Designing a minibinder against a T5 Orf172 domain protein

A phenylalanine on one of the target's helices stands out at this site, beside a patch of leucine, isoleucine and alanine bordered by arginines and an aspartate. The target is a bacteriophage T5 Orf172 DNA-binding domain-containing protein, possibly a single domain of it, and the binder has 66 residues. All structures and binding changes described here are model predictions, not experimental observations.

Target sequence: MTTIGYVYALENKSFPGYIKIGQTAHLSQRLKQFNDTGIPDSRPTLLLFALKITNFKRAERLLHIALADKRDSLSKEYFKASYNQVKSAFDLLLFNDPNAEFVKPNAYNAKVTGIDQPNVIRKIGQRPNRNFHYLSIPIGAKLQFKDDPKIEVTVLDGKNQVLCRCGNLHTLSRAAICCYDYRHNLSGEQSGRDRNGFAWFSYHHILLKDVKPVVNAEL

Starting binder: MSEREEKWRRIRAQLRVPLAPFFGSRNPEQIYKLARALFEDDPDYVEFIDSPAFQEFAREQIKESE

Backbone model:
Amino acid sequence: MTTIGYVYALENKSFPGYIKIGQTAHLSQRLKQFNDTGIPDSRPTLLLFALKITNFKRAERLLHIALADKRDSLSKEYFKASYNQVKSAFDLLLFNDPNAEFVKPNAYNAKVTGIDQPNVIRKIGQRPNRNFHYLSIPIGAKLQFKDDPKIEVTVLDGKNQVLCRCGNLHTLSRAAICCYDYRHNLSGEQSGRDRNGFAWFSYHHILLKDVKPVVNAEL
Amino acid sequence: MSEREEKWRRIRAQLRVPLAPFFGSRNPEQIYKLARALFEDDPDYVEFIDSPAFQEFAREQIKESE
């Protein structure tokens, strides 16, 4: 039986350097299961990326073969591998399945933070207020990178432009890629992971995706 | 040259790209298992992958990745 589903890569900061690889027919439901732990104050398990693909159980088998040398012997589902090493294995699946498609991880991750539930969709995940003006973040504000608050960017406009740590002008999402690559010693050829900038920077210790939007803010 | 030699030359060229990130593992058995699983439905690829020529190709690519 040929089925359409997903192969995915997950990260949890409680286990730095490890990536969990799996398959599912129902990606949102599966991600929620990983986050319904019952453990107080646990860090969330977040989607790094996933590939929508036919025959997703075979796809997982291929990923496990490709990354066998990185597999943790105790956990068996975790791989001591970099983002780029895992991404290379997923890219291999695209070679043989032209209909396979990467998903946007921010949409799935927003649902497990508790912000993207249907009764709150106007706040973050479903309709992120995707500019600094609506979040009442002033031009000149310093935003801190989620993984290392010493890494800062400076807000340049009311929309999404920042002066990045690298000295270049970036959209906030490009700045998230740049800061992540810097923090983890990734090269440009090994980067390119999709990142929602509003999920990767904080203002006053609140991730921008969690800041209450100002619906009536004057432009 | 022969039709098979020309076919296998093309298969080697096509295999280099998707397998390139994995030659650094320096594990020919893992590389074989990966290639064999990836192309299991293509008889021309399977013929090459299951031949001694594939092992020679894999060893060459591992050396070039150093």
């Amino acid at each position: 039986m040929t089925t359409i589903g997903y192969v995915y890569a997950l990260e949890n900061k409680s286990f730095p350097g490890y990536i969990k690889i799996g398959q599912t027919a129902h990606l949102s439901q599966r991600l929620k299961q990983f986050n319904d732990t019952g453990i107080p104050d646990s860090r969330p398990t977040l989607l790094l990326f996933a590939l929508k693909i036919t025959n997703f159980k075979r796809a997982e088998r291929l990923l496990h073969i490709a990354l066998a040398d990185k597999r943790d012997s105790l956990s068996k589902e975790y791989f001591k591998a970099s983002y780029n090493q895992v991404k290379s294995a997923f890219d291999l699946l695209l070679f043989n399945d032209p209909n396979a498609e990467f998903v946007k991880p921010n949409a799935y991750n927003a649902k497990v933070t508790g912000i993207d539930q249907p009764n709150v969709i106007r706040k973050i995940g479903q309709r992120p207020n995707r500019n600094f003006h609506y979040l009442s973040i002033p031009i000149g504000a310093k935003l801190q990178f989620k993984d290392d608050p010493k890494i800062e960017v400076t807000v340049l406009d009311g929309k999404n432009q920042v002066l990045c740590r690298c000295g270049n002008l970036h959209t906030l999402s490009r700045a998230a890629i740049c800061c992540y690559d810097y923090r983890h010693n990734l090269s440009g050829e090994q980067s390119g992971r999709d990142r929602n900038g509003f999920a990767w920077f904080s203002y006053h210790h609140i991730l921008l995706k969690d800041v209450k939007p100002v619906v009536n803010a004057e432009l | 040259m022969s039709e098979r030699e020309e076919k296998w030359r093309r298969i080697r060229a096509q295999l280099r790209v998707p397998l390139a990130p994995f030659f650094g593992s320096r594990n020919p058995e893992q590389i074989y298992k990966l290639a064999r699983a990836l192309f299991e439905d293509d008889p021309d690829y399977v013929e090459f992958i299951d031949s001694p020529a594939f092992q020679e190709f894999a060893r060459e690519q591992i050396k070039e990745s150093e």

The starting design serves as the first working design, and each candidate mutates the working design and is compared with it.

1. F22V+L38V+F39I+E40A is expected to hurt binding. In the working design, F22 of the first helix rests on target A66, A89 and L92, L38 and F39 of the second helix cover target L62, L92 and F95, and loop residue E40 pairs with target R58 and R61. The candidate cannot be docked reliably. Smaller side chains and a lost charge could all contribute.

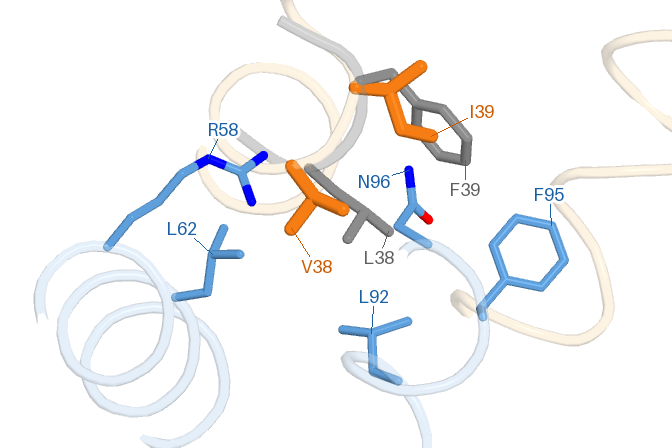
L38V and F39I overlaid on the earlier pose near target L62, L92 and F95, with old side chains gray, new ones orange and target residues blue. Only one of the repeated predictions is pictured each time, with dashes for its possible hydrogen bonds; a bond that most other predictions lack is treated as absent in the text.

2. With L34Q, computed binding goes down. L34, on the second helix, sits against target I65, A66 and L92, and the glutamine version has no dependable pose. A polar amide probably finds little to hydrogen-bond with among these nonpolar side chains.

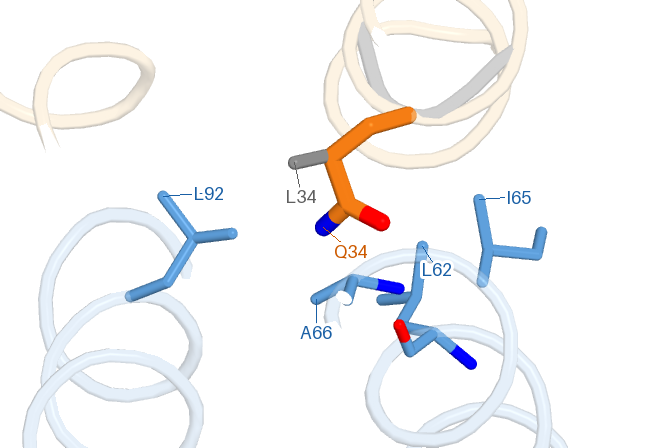
L34Q overlaid on the earlier pose, with target I65, A66 and L92.

3. Q30N+L34Y+L38F+E40R comes out behind in the prediction, and its placement is uncertain. Q30, on the second helix, hydrogen-bonds to target D69 and the backbone of I65 and A66, which a shorter asparagine may not reach. The rings may crowd the leucine sites, and R40 replaces a salt-bridging acid with a charge that the target's arginines would repel.

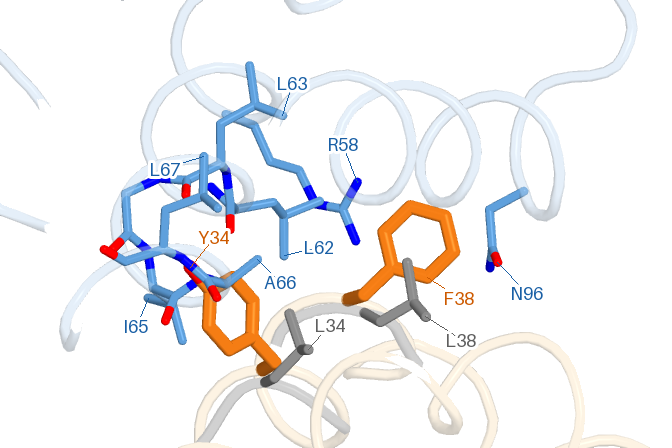
L34Y and L38F overlaid on the earlier pose, with target L62, I65, A66 and N96.

4. P18I+Q30Y+L34F+E40P is expected to be a weaker binder. It replaces the first-helix proline that touches target F95, enlarges residues 30 and 34, and removes the acid facing target R58 and R61. No trustworthy pose emerges, so the cause remains open.

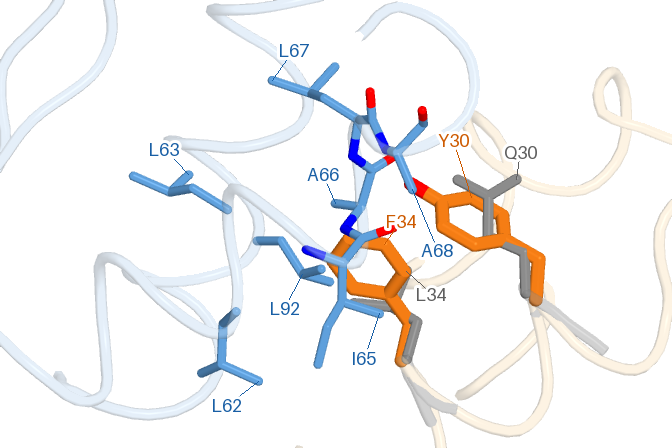
Q30Y and L34F overlaid on the earlier pose, with target I65, A66 and L92.

5. With P18M, computed binding goes up sharply. Proline touches only target F95, whereas methionine also reaches L92, suggesting that a long, flexible nonpolar chain fills this space better. Elsewhere, binder Q30 gives up its hydrogen bonds, while loop residue R26 gains one to the target's A66 backbone and a salt bridge with D69. This candidate becomes the working design.

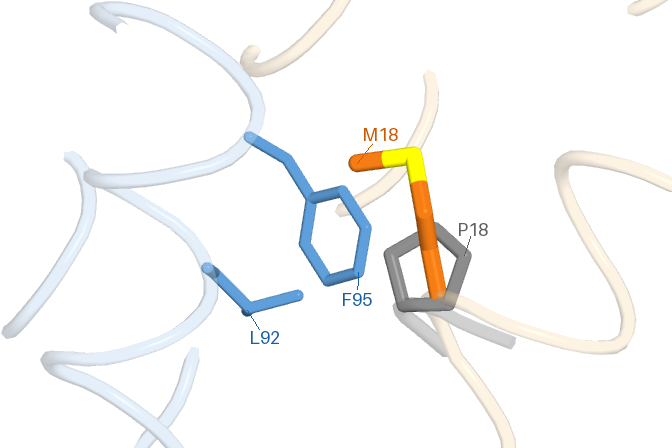
P18M with target L92 and F95.

6. L38D is expected to hurt badly. The leucine lies against target L62 and L92, with its backbone hydrogen-bonded to R58 and N96, while the aspartate version yields no convincing complex. Burying a charge between leucines is a likely cost.

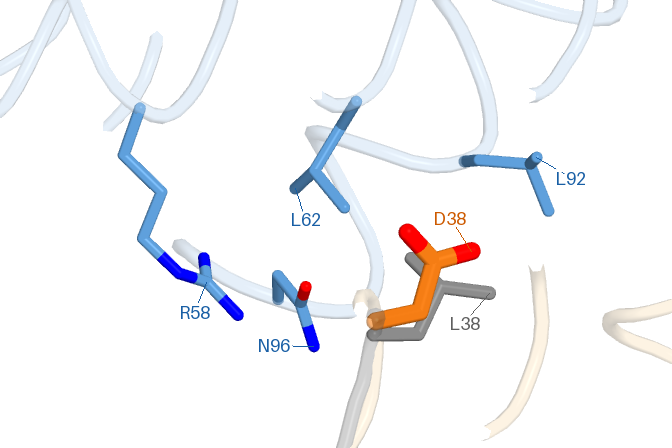
L38D overlaid on the earlier pose, with target R58, L62, L92 and N96.

7. Q14V+K33E+L38A+D42N comes out far ahead in the prediction. V14 on the first helix and E33 on the second settle against target F95 and I65 respectively, which their predecessors only graze. A38 retains target L62, L92 and the backbone bond to N96, though the bonds from the binder's backbone at 37 and 38 to target R58 disappear. Loop residue 42 has no lasting contact in either form. The first helix also extends its reach: R9 hydrogen-bonds to target N168, R10 meets G167 and M18 meets I139. This broader footprint may explain the gain, but no single mutation can be credited, and all four are carried forward.

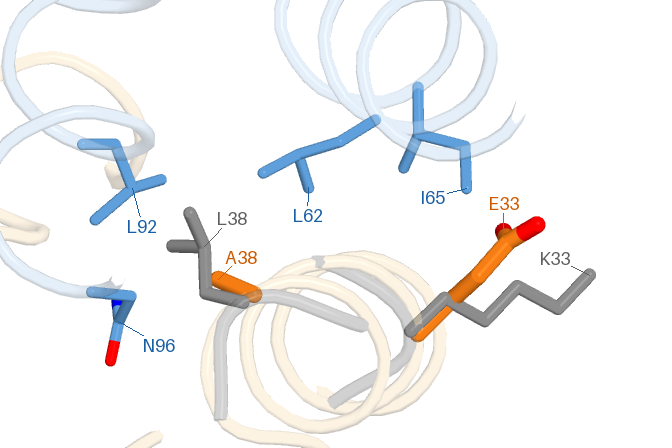
L38A and K33E, with the old binder overlaid on the new pose, beside target L62, I65, L92 and N96.

8. F22V sends computed binding down steeply. The ring spans target A66, S88, A89 and L92, whereas valine only brushes A66. The short side chain apparently leaves this hydrophobic surface uncovered.

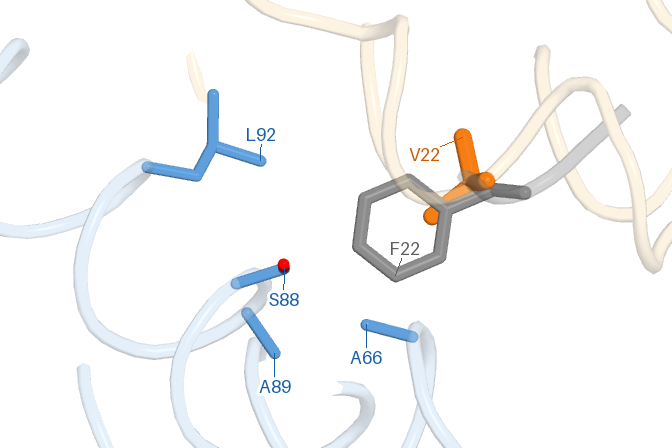
F22V with target A66, S88, A89 and L92.

9. R26T is expected to be a much weaker binder. Arginine pairs with target D69 and hydrogen-bonds to the backbone of I65 and A66, but threonine hardly reaches D69, and binder R9 also loses target N168. Binder A37 regains its backbone bond to target R58, evidently without compensating. Length and positive charge both seem to matter here.

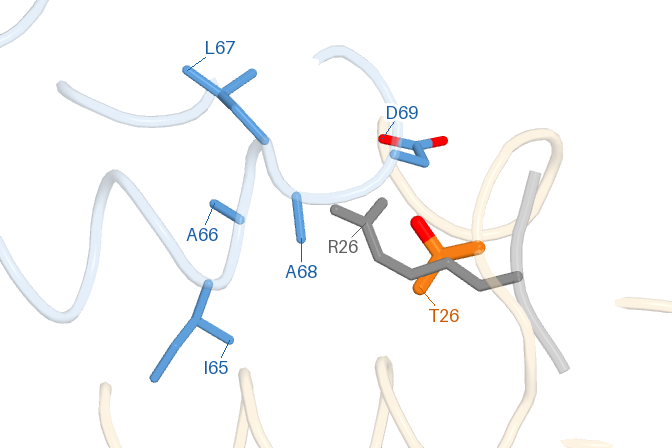
R26T with target I65, A66 and D69.

10. A13Y+V17P+F39M+E40D comes out far behind in the prediction. On the first helix, A13 and V17 touch target L169 and L156, and neither replacement holds a contact. M39 loses target F95, although D40 keeps the salt bridge to R58. The binder shifts, and R9, R10 and M18 lose their links to target N168, G167 and I139. A bulky tyrosine or a helix-disrupting proline could be responsible.

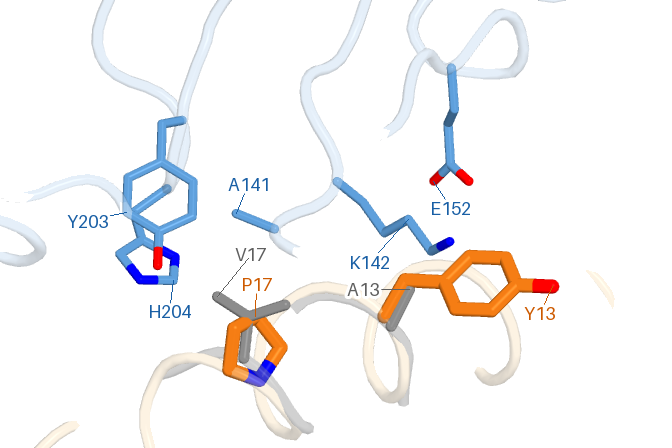
A13Y and V17P, with the old binder overlaid on the new pose, near target A141, K142, E152, Y203 and H204.

11. S25A leaves computed binding about level. The loop serine's hydrogen bond to target D69 goes, as does the bond from binder R26 to the target's I65 backbone. R26 still pairs with D69, which may make the serine dispensable. The working design is unchanged.

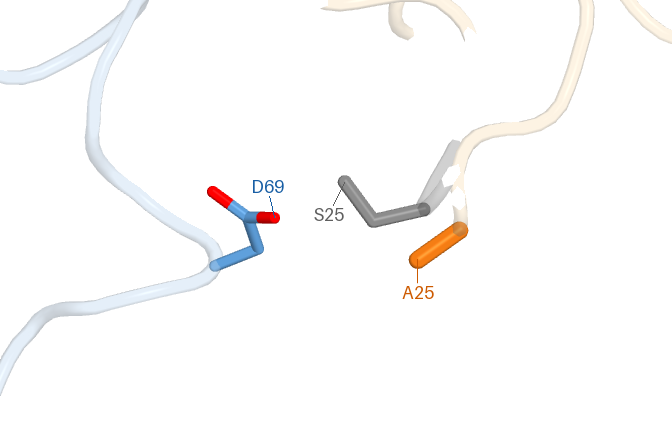
S25A with target D69.

12. V17A+L34F+F39I+D41K is expected to be a weaker binder. A17 and F34 keep their predecessors' partners, and I39 stays on target F95 while exchanging N96 for L92. In the loop, K41 contacts target N96 in place of the aspartate's salt bridge with R58. The first helix gains target L163 and T154 but loses G167, N168 and L169. These losses may outweigh the gains, though the mutations cannot be separated.

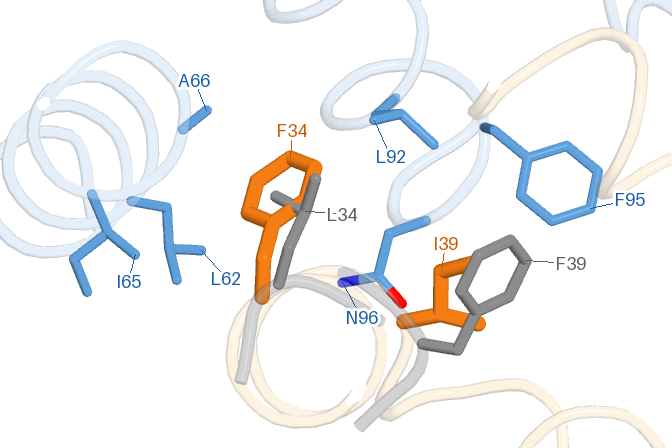
L34F and F39I with target I65, A66, L92 and F95.

13. For R9L+R26F+L34W+A38I, computed binding goes down heavily, and no reliable pose is found. Nonpolar side chains cannot reproduce the bond from R9 to target N168 or the pairing of R26 with D69, and W34 and I38 may overfill the patch around target L92. The R26T result suggests that losing that arginine is part of the cost.

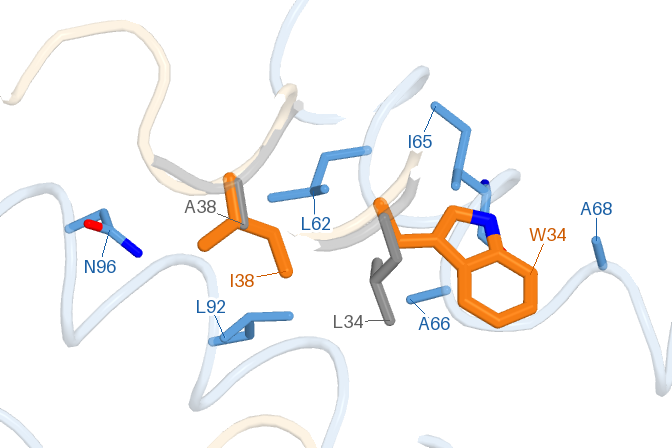
L34W and A38I overlaid on the earlier pose, with target L62, I65, A66 and L92.

14. R9K+F22L+A37L+F39L comes out behind in the prediction. K9 fails to hold target N168, L22 trades A66 for Q85, and L39 keeps F95 but not N96. On the second helix, L37 presses on target L62 and I65, which alanine scarcely touches. The first helix picks up new contacts but lets go of target G167 and L169, and its V14 leaves F95. The added packing apparently does not repay these losses.

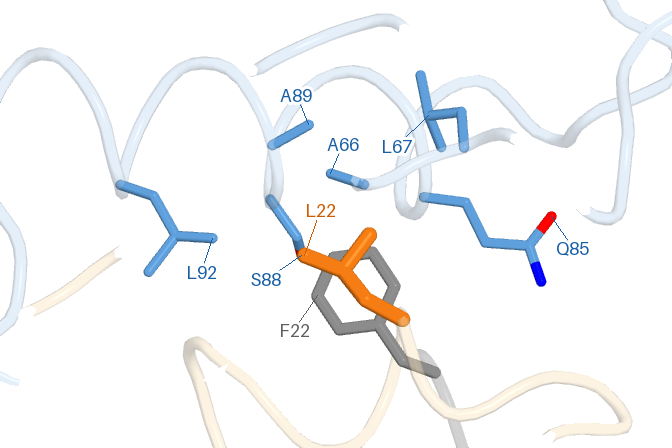
F22L with target A66, Q85, S88, A89 and L92.

15. F39L alone is expected to hurt. Phenylalanine lies against target F95 and N96, while leucine here merely skims N96. Binder R9, M18 and L19 also lose target N168, I139 and L92, although V14 gains L163. Since every candidate with an aliphatic residue at 39 ranks lower, the aromatic ring may help seat the whole binder.

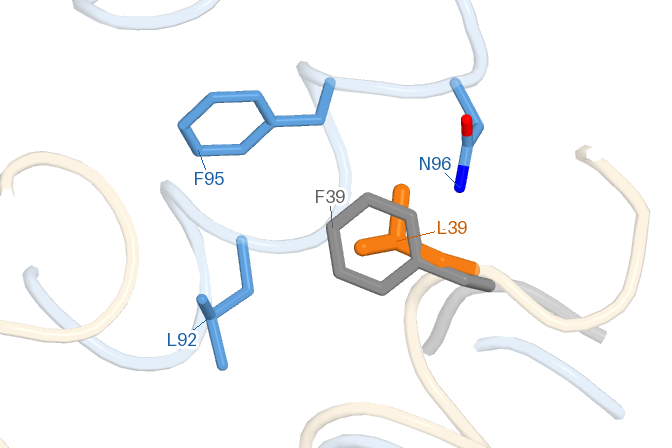
F39L with target L92, F95 and N96.

16. E40Y makes no appreciable difference to computed binding. Tyrosine still lies against target R58 and replaces the salt bridge with a hydrogen bond, so a negative charge seems optional here. The mutation is not retained.

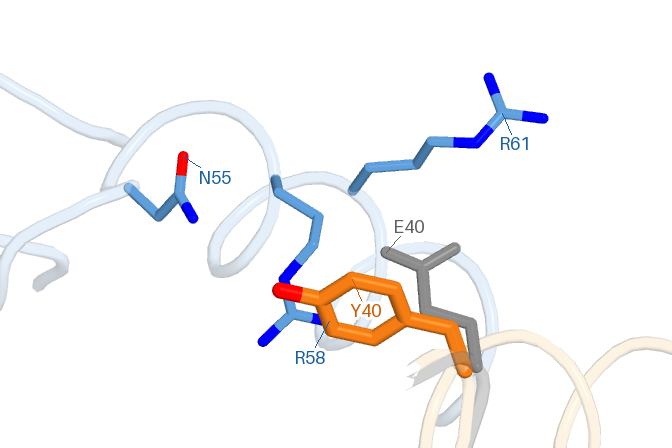
E40Y with target N55, R58 and R61.

The best design is candidate 7, which carries Q14V+P18M+K33E+L38A+D42N relative to the start. It is expected to be a much stronger binder than the starting design, and its interface is modelled with confidence.

Final binder: MSEREEKWRRIRAVLRVMLAPFFGSRNPEQIYELARAAFEDNPDYVEFIDSPAFQEFAREQIKESE

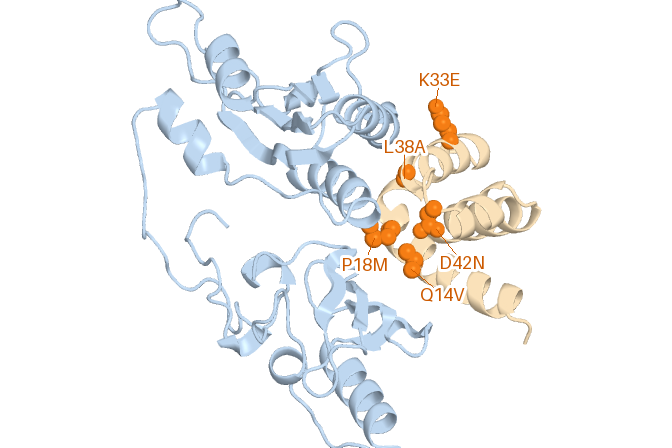
The final complex, with the target pale blue, the binder pale orange and side chains that differ from the start as orange spheres.

The predictions favor a binder that covers the hydrophobic surface around target A66, L92 and F95 with well-fitted side chains: methionine at 18, phenylalanine at 22 and 39, and leucine at 34. At the edge, they favor arginine at 26, long enough to reach both target D69 and the nearby backbone. Valine at 14, glutamate at 33, alanine at 38 and a first helix reaching target G167 to L169 also accompany the best result, although their separate contributions are unresolved.

Binder positions 25 and 40 appear more forgiving, accepting alanine and tyrosine respectively. The predictions argue against shrinking residues 22, 26 or 39 and against placing an amide at 34 or an acid at 38. Less certainly, since the evidence comes only from combined mutations, they also disfavor aromatic bulk at 13, 34 or 38 and proline at 17.